# Nanobody substitutions against a bacterial thioredoxin family protein

The target is a thioredoxin family protein from bacteria.

Target sequence: MKIQVLHIEDCPNWQEAGDRVRLVLDSIGRGDVPVEFVLIRTEAEAVSSGFAGSPTILLDGQDLFPSQGNTADLACRVYLTERGFAGAPTVGQLERTLQEREALSGDRS

Starting nanobody, numbered sequentially: QVQLVESGGGLVQAGGSLRLSCAASGSGYRVRAMGWYRQAPGKQRELVAAILTDGTTVYADSVKGRFTISRGNAKNTVYLQMNSLSVEDTAVYYCAAVMRPRGNSGSKRYPYLYWGQGTQVTVSS

All structures and binding outcomes here are computed predictions, not measurements.

## 1. Positions 104, 106 and 107

Changing asparagine 104 to serine, glycine 106 to arginine and serine 107 to glycine in CDR3 ranks worse than the starting design, which remains the incumbent. Binder Asn104 originally hydrogen-bonds to target Glu43, while the other two contribute little contact. The mutant cannot be placed reliably, leaving the cause unresolved.

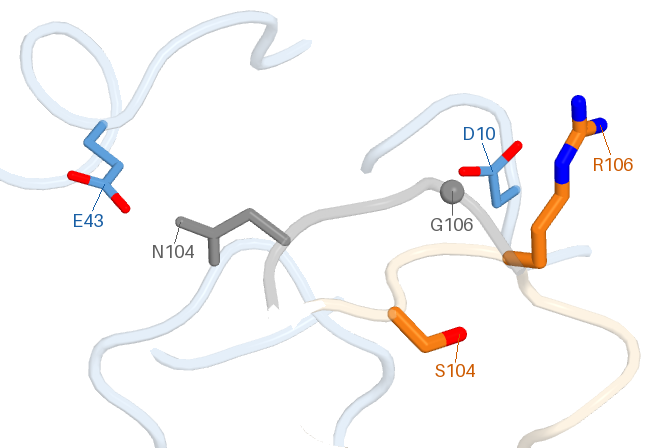
Asparagine 104 to serine and glycine 106 to arginine, overlaid on the earlier pose near target Asp10 and Glu43, with old side chains gray, new ones orange and target residues blue. The close-ups each come from a single predicted structure, whose polar contacts are dashed; the text counts only contacts that most of the models share.

## 2. Position 100

Arginine 100 to glutamate ranks about level with the incumbent and is not kept. This CDR3 residue loses its salt bridge to target Asp73 and only grazes Ala75, and contacts elsewhere with target Ile8, Glu43 and Leu80 disappear. Tolerance of a charge reversal suggests that the bridge contributes little here.

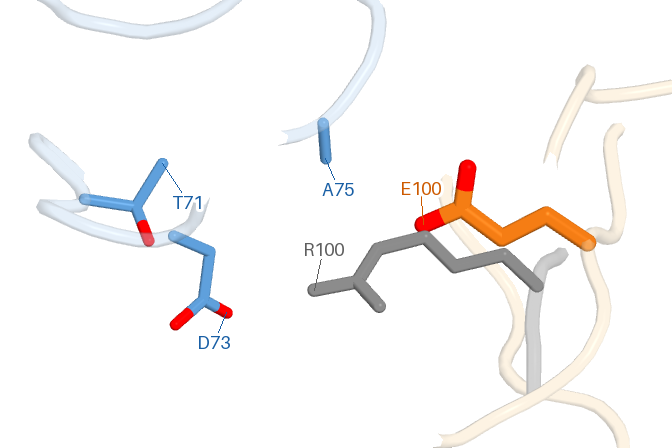
Arginine 100 to glutamate, beside target Thr71, Asp73 and Ala75.

## 3. Positions 96, 110 and 113

Together, alanine 96 to arginine, tyrosine 110 to aspartate and leucine 113 to tyrosine score far below the incumbent. In the unchanged CDR3, Tyr110 rests against target Pro12 and Cys76, while Leu113 and, marginally, Ala96 meet target Phe85. Charges may suit these nonpolar surfaces poorly, but no dependable complex shows this.

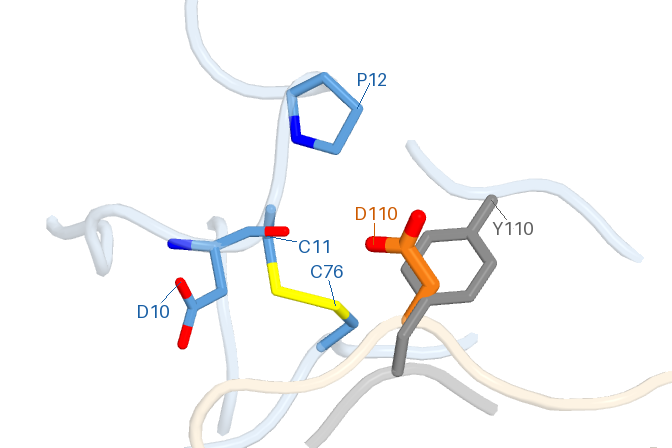
Tyrosine 110 to aspartate, overlaid on the earlier pose near target Pro12 and Cys76.

## 4. Positions 34, 96 and 110

Methionine 34 to isoleucine in CDR1, with alanine 96 to tryptophan and tyrosine 110 to phenylalanine, gives a much poorer predicted binder. Binder Met34 and Ala96 originally just reach target Phe85. Tryptophan may overfill that space, although the mutant's placement is uncertain and no substitution is isolated.

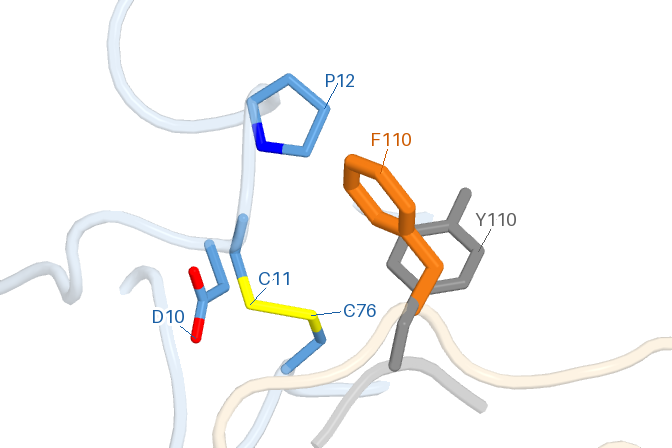
Tyrosine 110 to phenylalanine, superimposed on the earlier pose beside target Pro12 and Cys76.

## 5. Position 109

Arginine 109 to valine leaves the ranking essentially unchanged, and the incumbent stays. This CDR3 position gives up its salt bridge to target Asp10 and its contacts with Leu74. Valine still touches target Ile8 and Ala75 and keeps the backbone-to-backbone hydrogen bond with Cys76, which may matter more than charge.

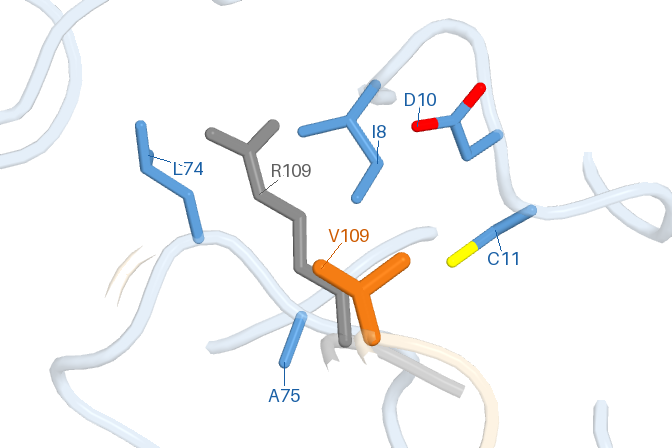
Arginine 109 to valine, among target Ile8, Asp10, Leu74 and Ala75.

## 6. Positions 35, 52 and 113

Combining glycine 35 to asparagine, leucine 52 to arginine and leucine 113 to valine, one in each CDR, is expected to hurt. The incumbent's Leu52 lies against target Gln68 and Leu80, and its Gly35 and Leu113 border target Phe85. Disrupted hydrophobic packing is plausible, but the new contacts cannot be assigned.

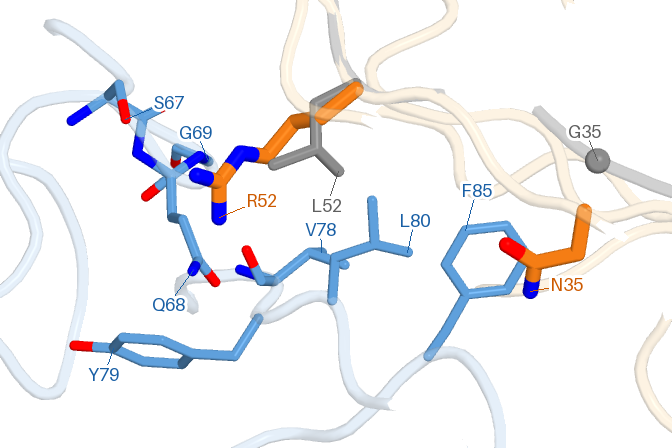
Leucine 52 to arginine and glycine 35 to asparagine, overlaid on the earlier pose near target Gln68, Leu80 and Phe85.

## 7. Positions 96, 100 and 110

The mutant with alanine 96 to isoleucine, arginine 100 to histidine and tyrosine 110 to aspartate ranks far worse. It adds bulk near target Phe85 and replaces the side chains facing target Asp73 and Pro12. Without a trustworthy bound arrangement, crowding and lost aromatic packing remain conjectures.

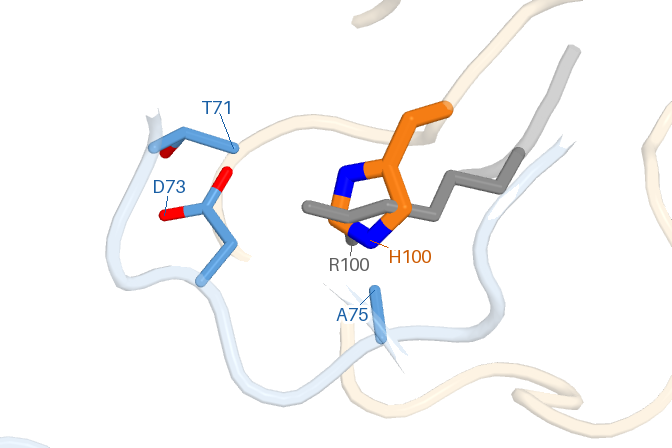
Arginine 100 to histidine, near target Thr71, Asp73 and Ala75.

## 8. Positions 58, 104 and 113

Valine 58 to threonine, asparagine 104 to arginine and leucine 113 to tryptophan jointly score far below the incumbent. The original residues contact target Leu80, Glu43 and Phe85, respectively. Added polarity in CDR2 or bulk in CDR3 could spoil the fit, though the mutant's binding geometry is unresolved.

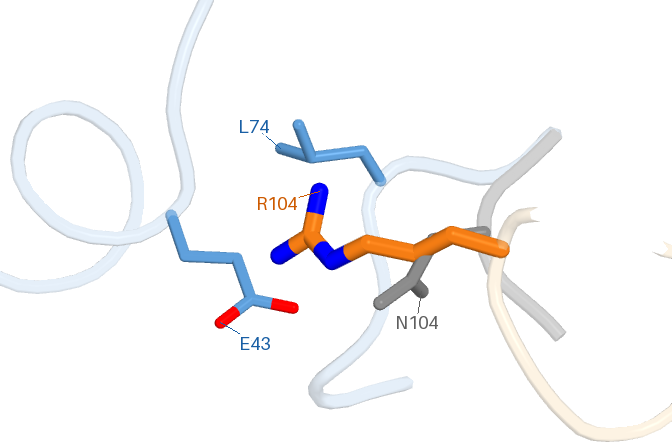
Asparagine 104 to arginine, laid onto the earlier pose near target Glu43 and Leu74.

## 9. Position 32

Arginine 32 to leucine in CDR1 ranks better and becomes the incumbent. Arginine hydrogen-bonds to the target backbone at Gly69 and Cys76 and touches Thr71 and Val78, whereas leucine keeps only the Val78 contact. These losses do not explain the gain, although a nonpolar side chain may cost less to shield from water.

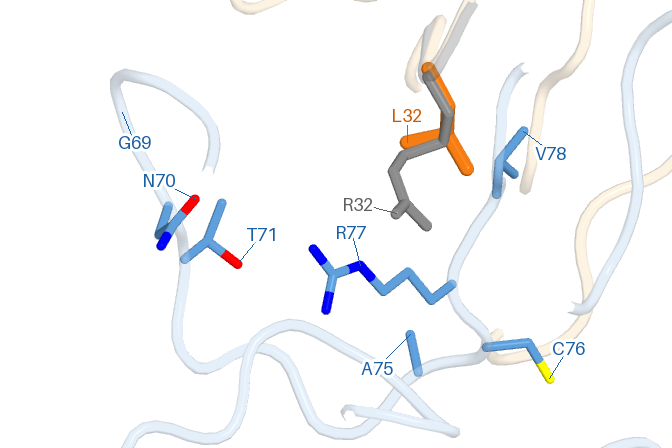
Arginine 32 to leucine, with target Gly69, Thr71, Cys76 and Val78.

## 10. Position 33

Alanine 33 to valine scores below the new incumbent. Either side chain at this CDR1 site meets target Phe85, so the contacts offer no explanation. Branched valine may simply fit less comfortably against the ring.

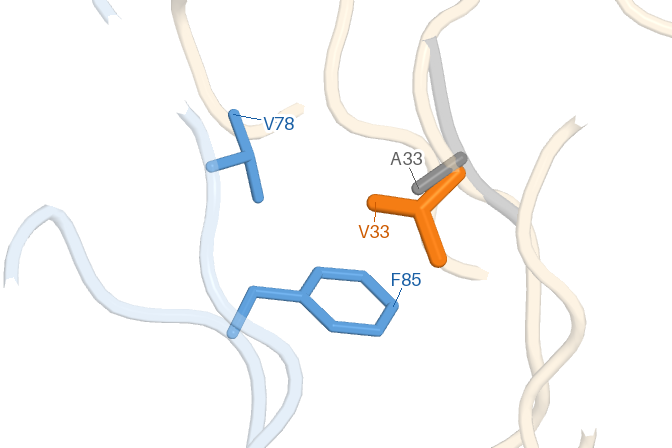
Alanine 33 to valine, beside target Val78 and Phe85.

## 11. Position 96

On its own, alanine 96 to leucine is expected to hurt. Leucine makes fuller contact with target Phe85, but binder Leu113 loses that ring and binder Arg109 stops packing against target Leu74. Bulk here appears to displace neighbors, consistent with the earlier mutants carrying arginine, tryptophan or isoleucine.

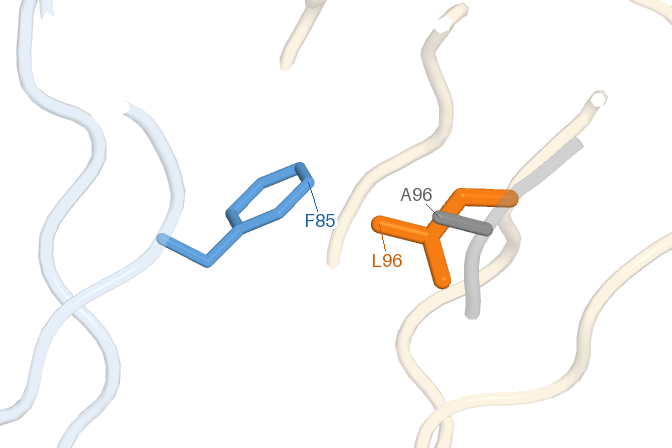
Alanine 96 to leucine, next to target Phe85.

## 12. Positions 35, 52 and 110

A far poorer predicted binder results from glycine 35 to phenylalanine, leucine 52 to phenylalanine and tyrosine 110 to phenylalanine. The replaced residues adjoin target Phe85, Leu80 and Cys76, respectively. The new rings at 35 and 52 may be too large, but modeling yields no reliable complex.

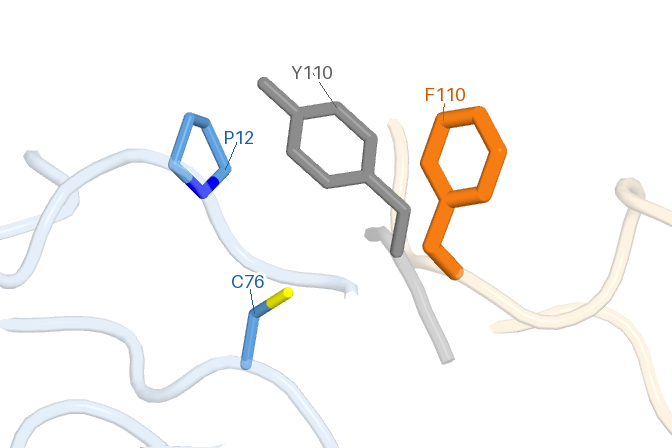
Tyrosine 110 to phenylalanine, overlaid on the earlier pose by target Pro12 and Cys76.

## 13. Positions 30 and 111

Arginine 30 to lysine with proline 111 to asparagine scores above the incumbent, and both are carried forward. In CDR1, Lys30 preserves the salt bridge to target Asp73. In CDR3, Asn111 exchanges proline's packing against target Cys76 and Val78 for a hydrogen bond to the Cys76 backbone, while binder Arg109 loses its packing against target Leu74. The new bond may help, but neither substitution is tested alone.

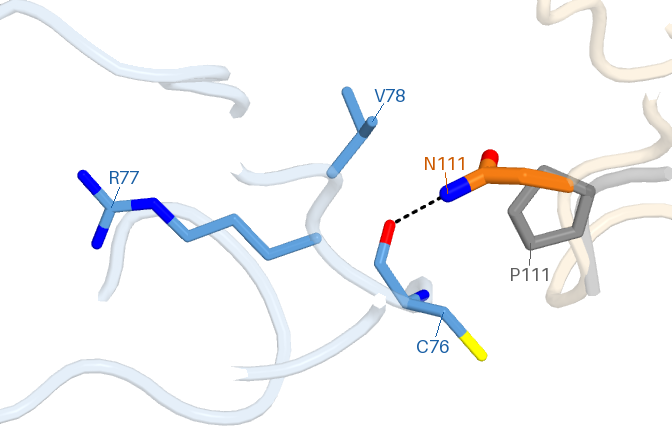
Proline 111 to asparagine, alongside target Cys76, Arg77 and Val78.

## 14. Positions 30, 32 and 111

Changing lysine 30 to asparagine, leucine 32 to serine and asparagine 111 to tryptophan ranks worse. Tryptophan spreads over target Cys76, Val78, Phe85 and Ala86 and hydrogen-bonds to the Arg77 backbone. However, both CDR1 residues disengage, and target Asp73 loses its bridges to binder positions 30 and 100. These losses may outweigh the added packing.

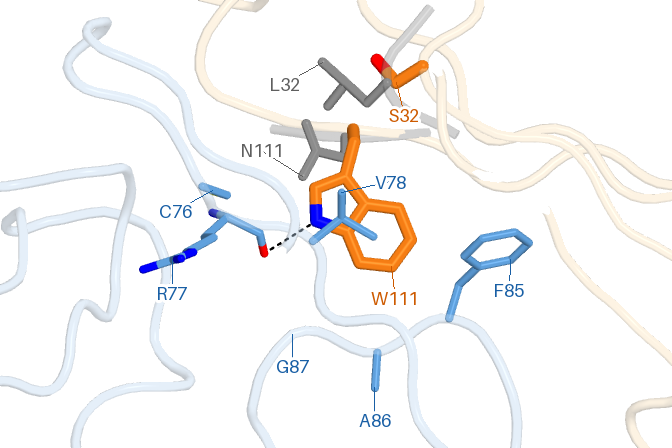
Asparagine 111 to tryptophan and leucine 32 to serine, near target Cys76, Arg77, Val78 and Phe85.

## 15. Positions 57, 58 and 106

Threonine 57 to tyrosine, valine 58 to isoleucine and glycine 106 to arginine make a better predicted binder, which becomes the incumbent. In CDR2, Ile58 reaches target Thr81 as well as Leu80, which position 57 still only brushes. Binder Arg106 forms salt bridges with target Glu9 and Asp10. Both gains could contribute, although Arg106 also occurs in the lower-ranked first mutant and so guarantees no improvement.

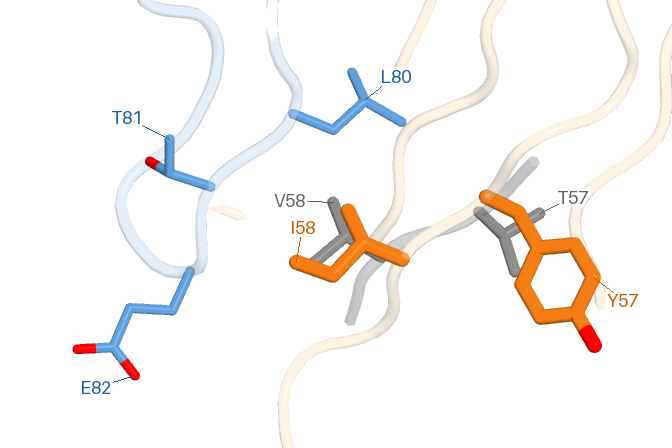
Valine 58 to isoleucine and threonine 57 to tyrosine, beside target Leu80, Thr81 and Glu82.

## 16. Positions 100 and 113

Arginine 100 to phenylalanine plus leucine 113 to isoleucine ranks far worse. Binder Phe100 retains target Ala75 but loses the Asp73 bridge, and binder Ile113 leaves target Phe85. Binder Arg109 also loses its salt bridge and some packing. The earlier tolerance of glutamate at 100 points toward position 113, without proving it responsible.

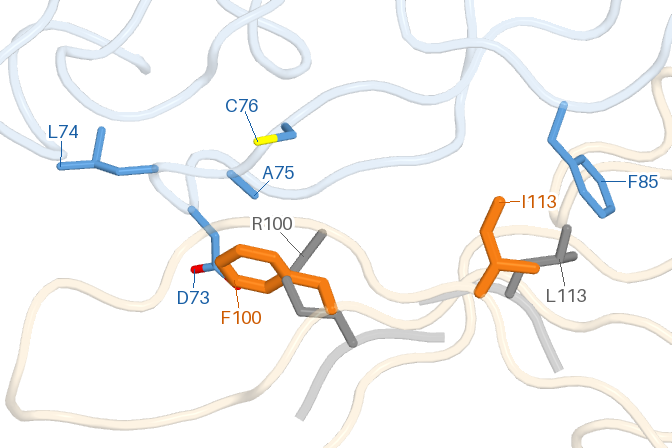
Arginine 100 to phenylalanine and leucine 113 to isoleucine, with target Asp73, Ala75 and Phe85.

## 17. Positions 32, 58 and 102

Leucine 32 to isoleucine, isoleucine 58 to valine and arginine 102 to proline together score below the incumbent. Binder Ile32 meets target Val78 more fully, but binder Val58, Ala50 and Val98 lose target Thr81, Leu80 and Val78, respectively. Position 102 makes no lasting contact either way, though proline could reshape CDR3.

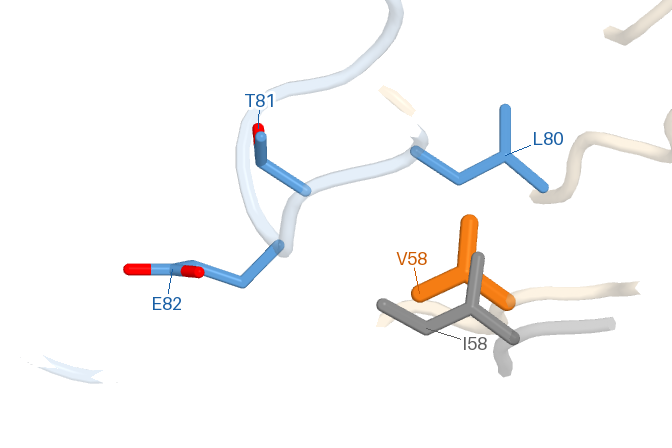
Isoleucine 58 to valine, beside target Leu80, Thr81 and Glu82.

## Overall design and target preferences

Mutant 15 is the best design, ranking far better than the start with a confidently predicted interface. It carries Lys30, Leu32, Tyr57, Ile58, Arg106 and Asn111.

Final sequence: QVQLVESGGGLVQAGGSLRLSCAASGSGYKVLAMGWYRQAPGKQRELVAAILTDGTYIYADSVKGRFTISRGNAKNTVYLQMNSLSVEDTAVYYCAAVMRPRGNSRSKRYNYLYWGQGTQVTVSS

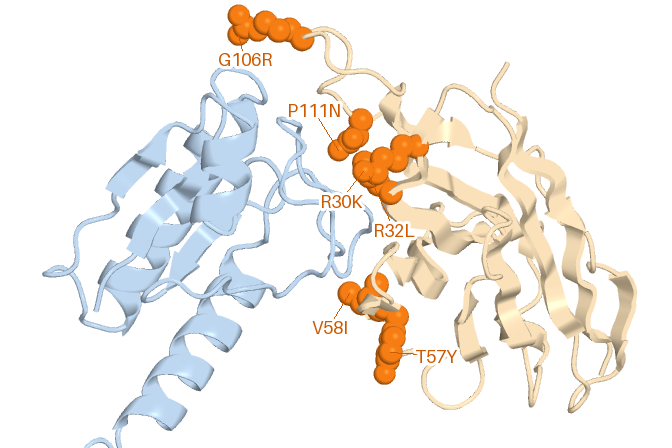
The final complex, with the target pale blue, the binder pale orange and side chains differing from the start as orange spheres.

The predictions favor a closely fitted, largely nonpolar surface against the target loop from Val78 to Phe85. Binder Ala33, Ala50, Val98, Leu113 and framework Tyr37 surround target Phe85, with framework Leu47 alongside, while binder Leu52 and Ile58 cover target Leu80. Leucine is preferred to arginine at binder position 32.

The favored design also hydrogen-bonds to the target's Cys76 backbone through binder positions 109 and 111, with Tyr110 between them. Basic side chains at 30 and 106 complement target Asp73 and the Glu9–Asp10 pair, whereas the bridges from 100 and 109 appear individually dispensable in the starting design.

The predictions disfavor enlarging binder Ala33 or Ala96. Replacing binder Gly35, Leu52, Tyr110 or Leu113 also looks unfavorable, although that evidence comes only from combined substitutions.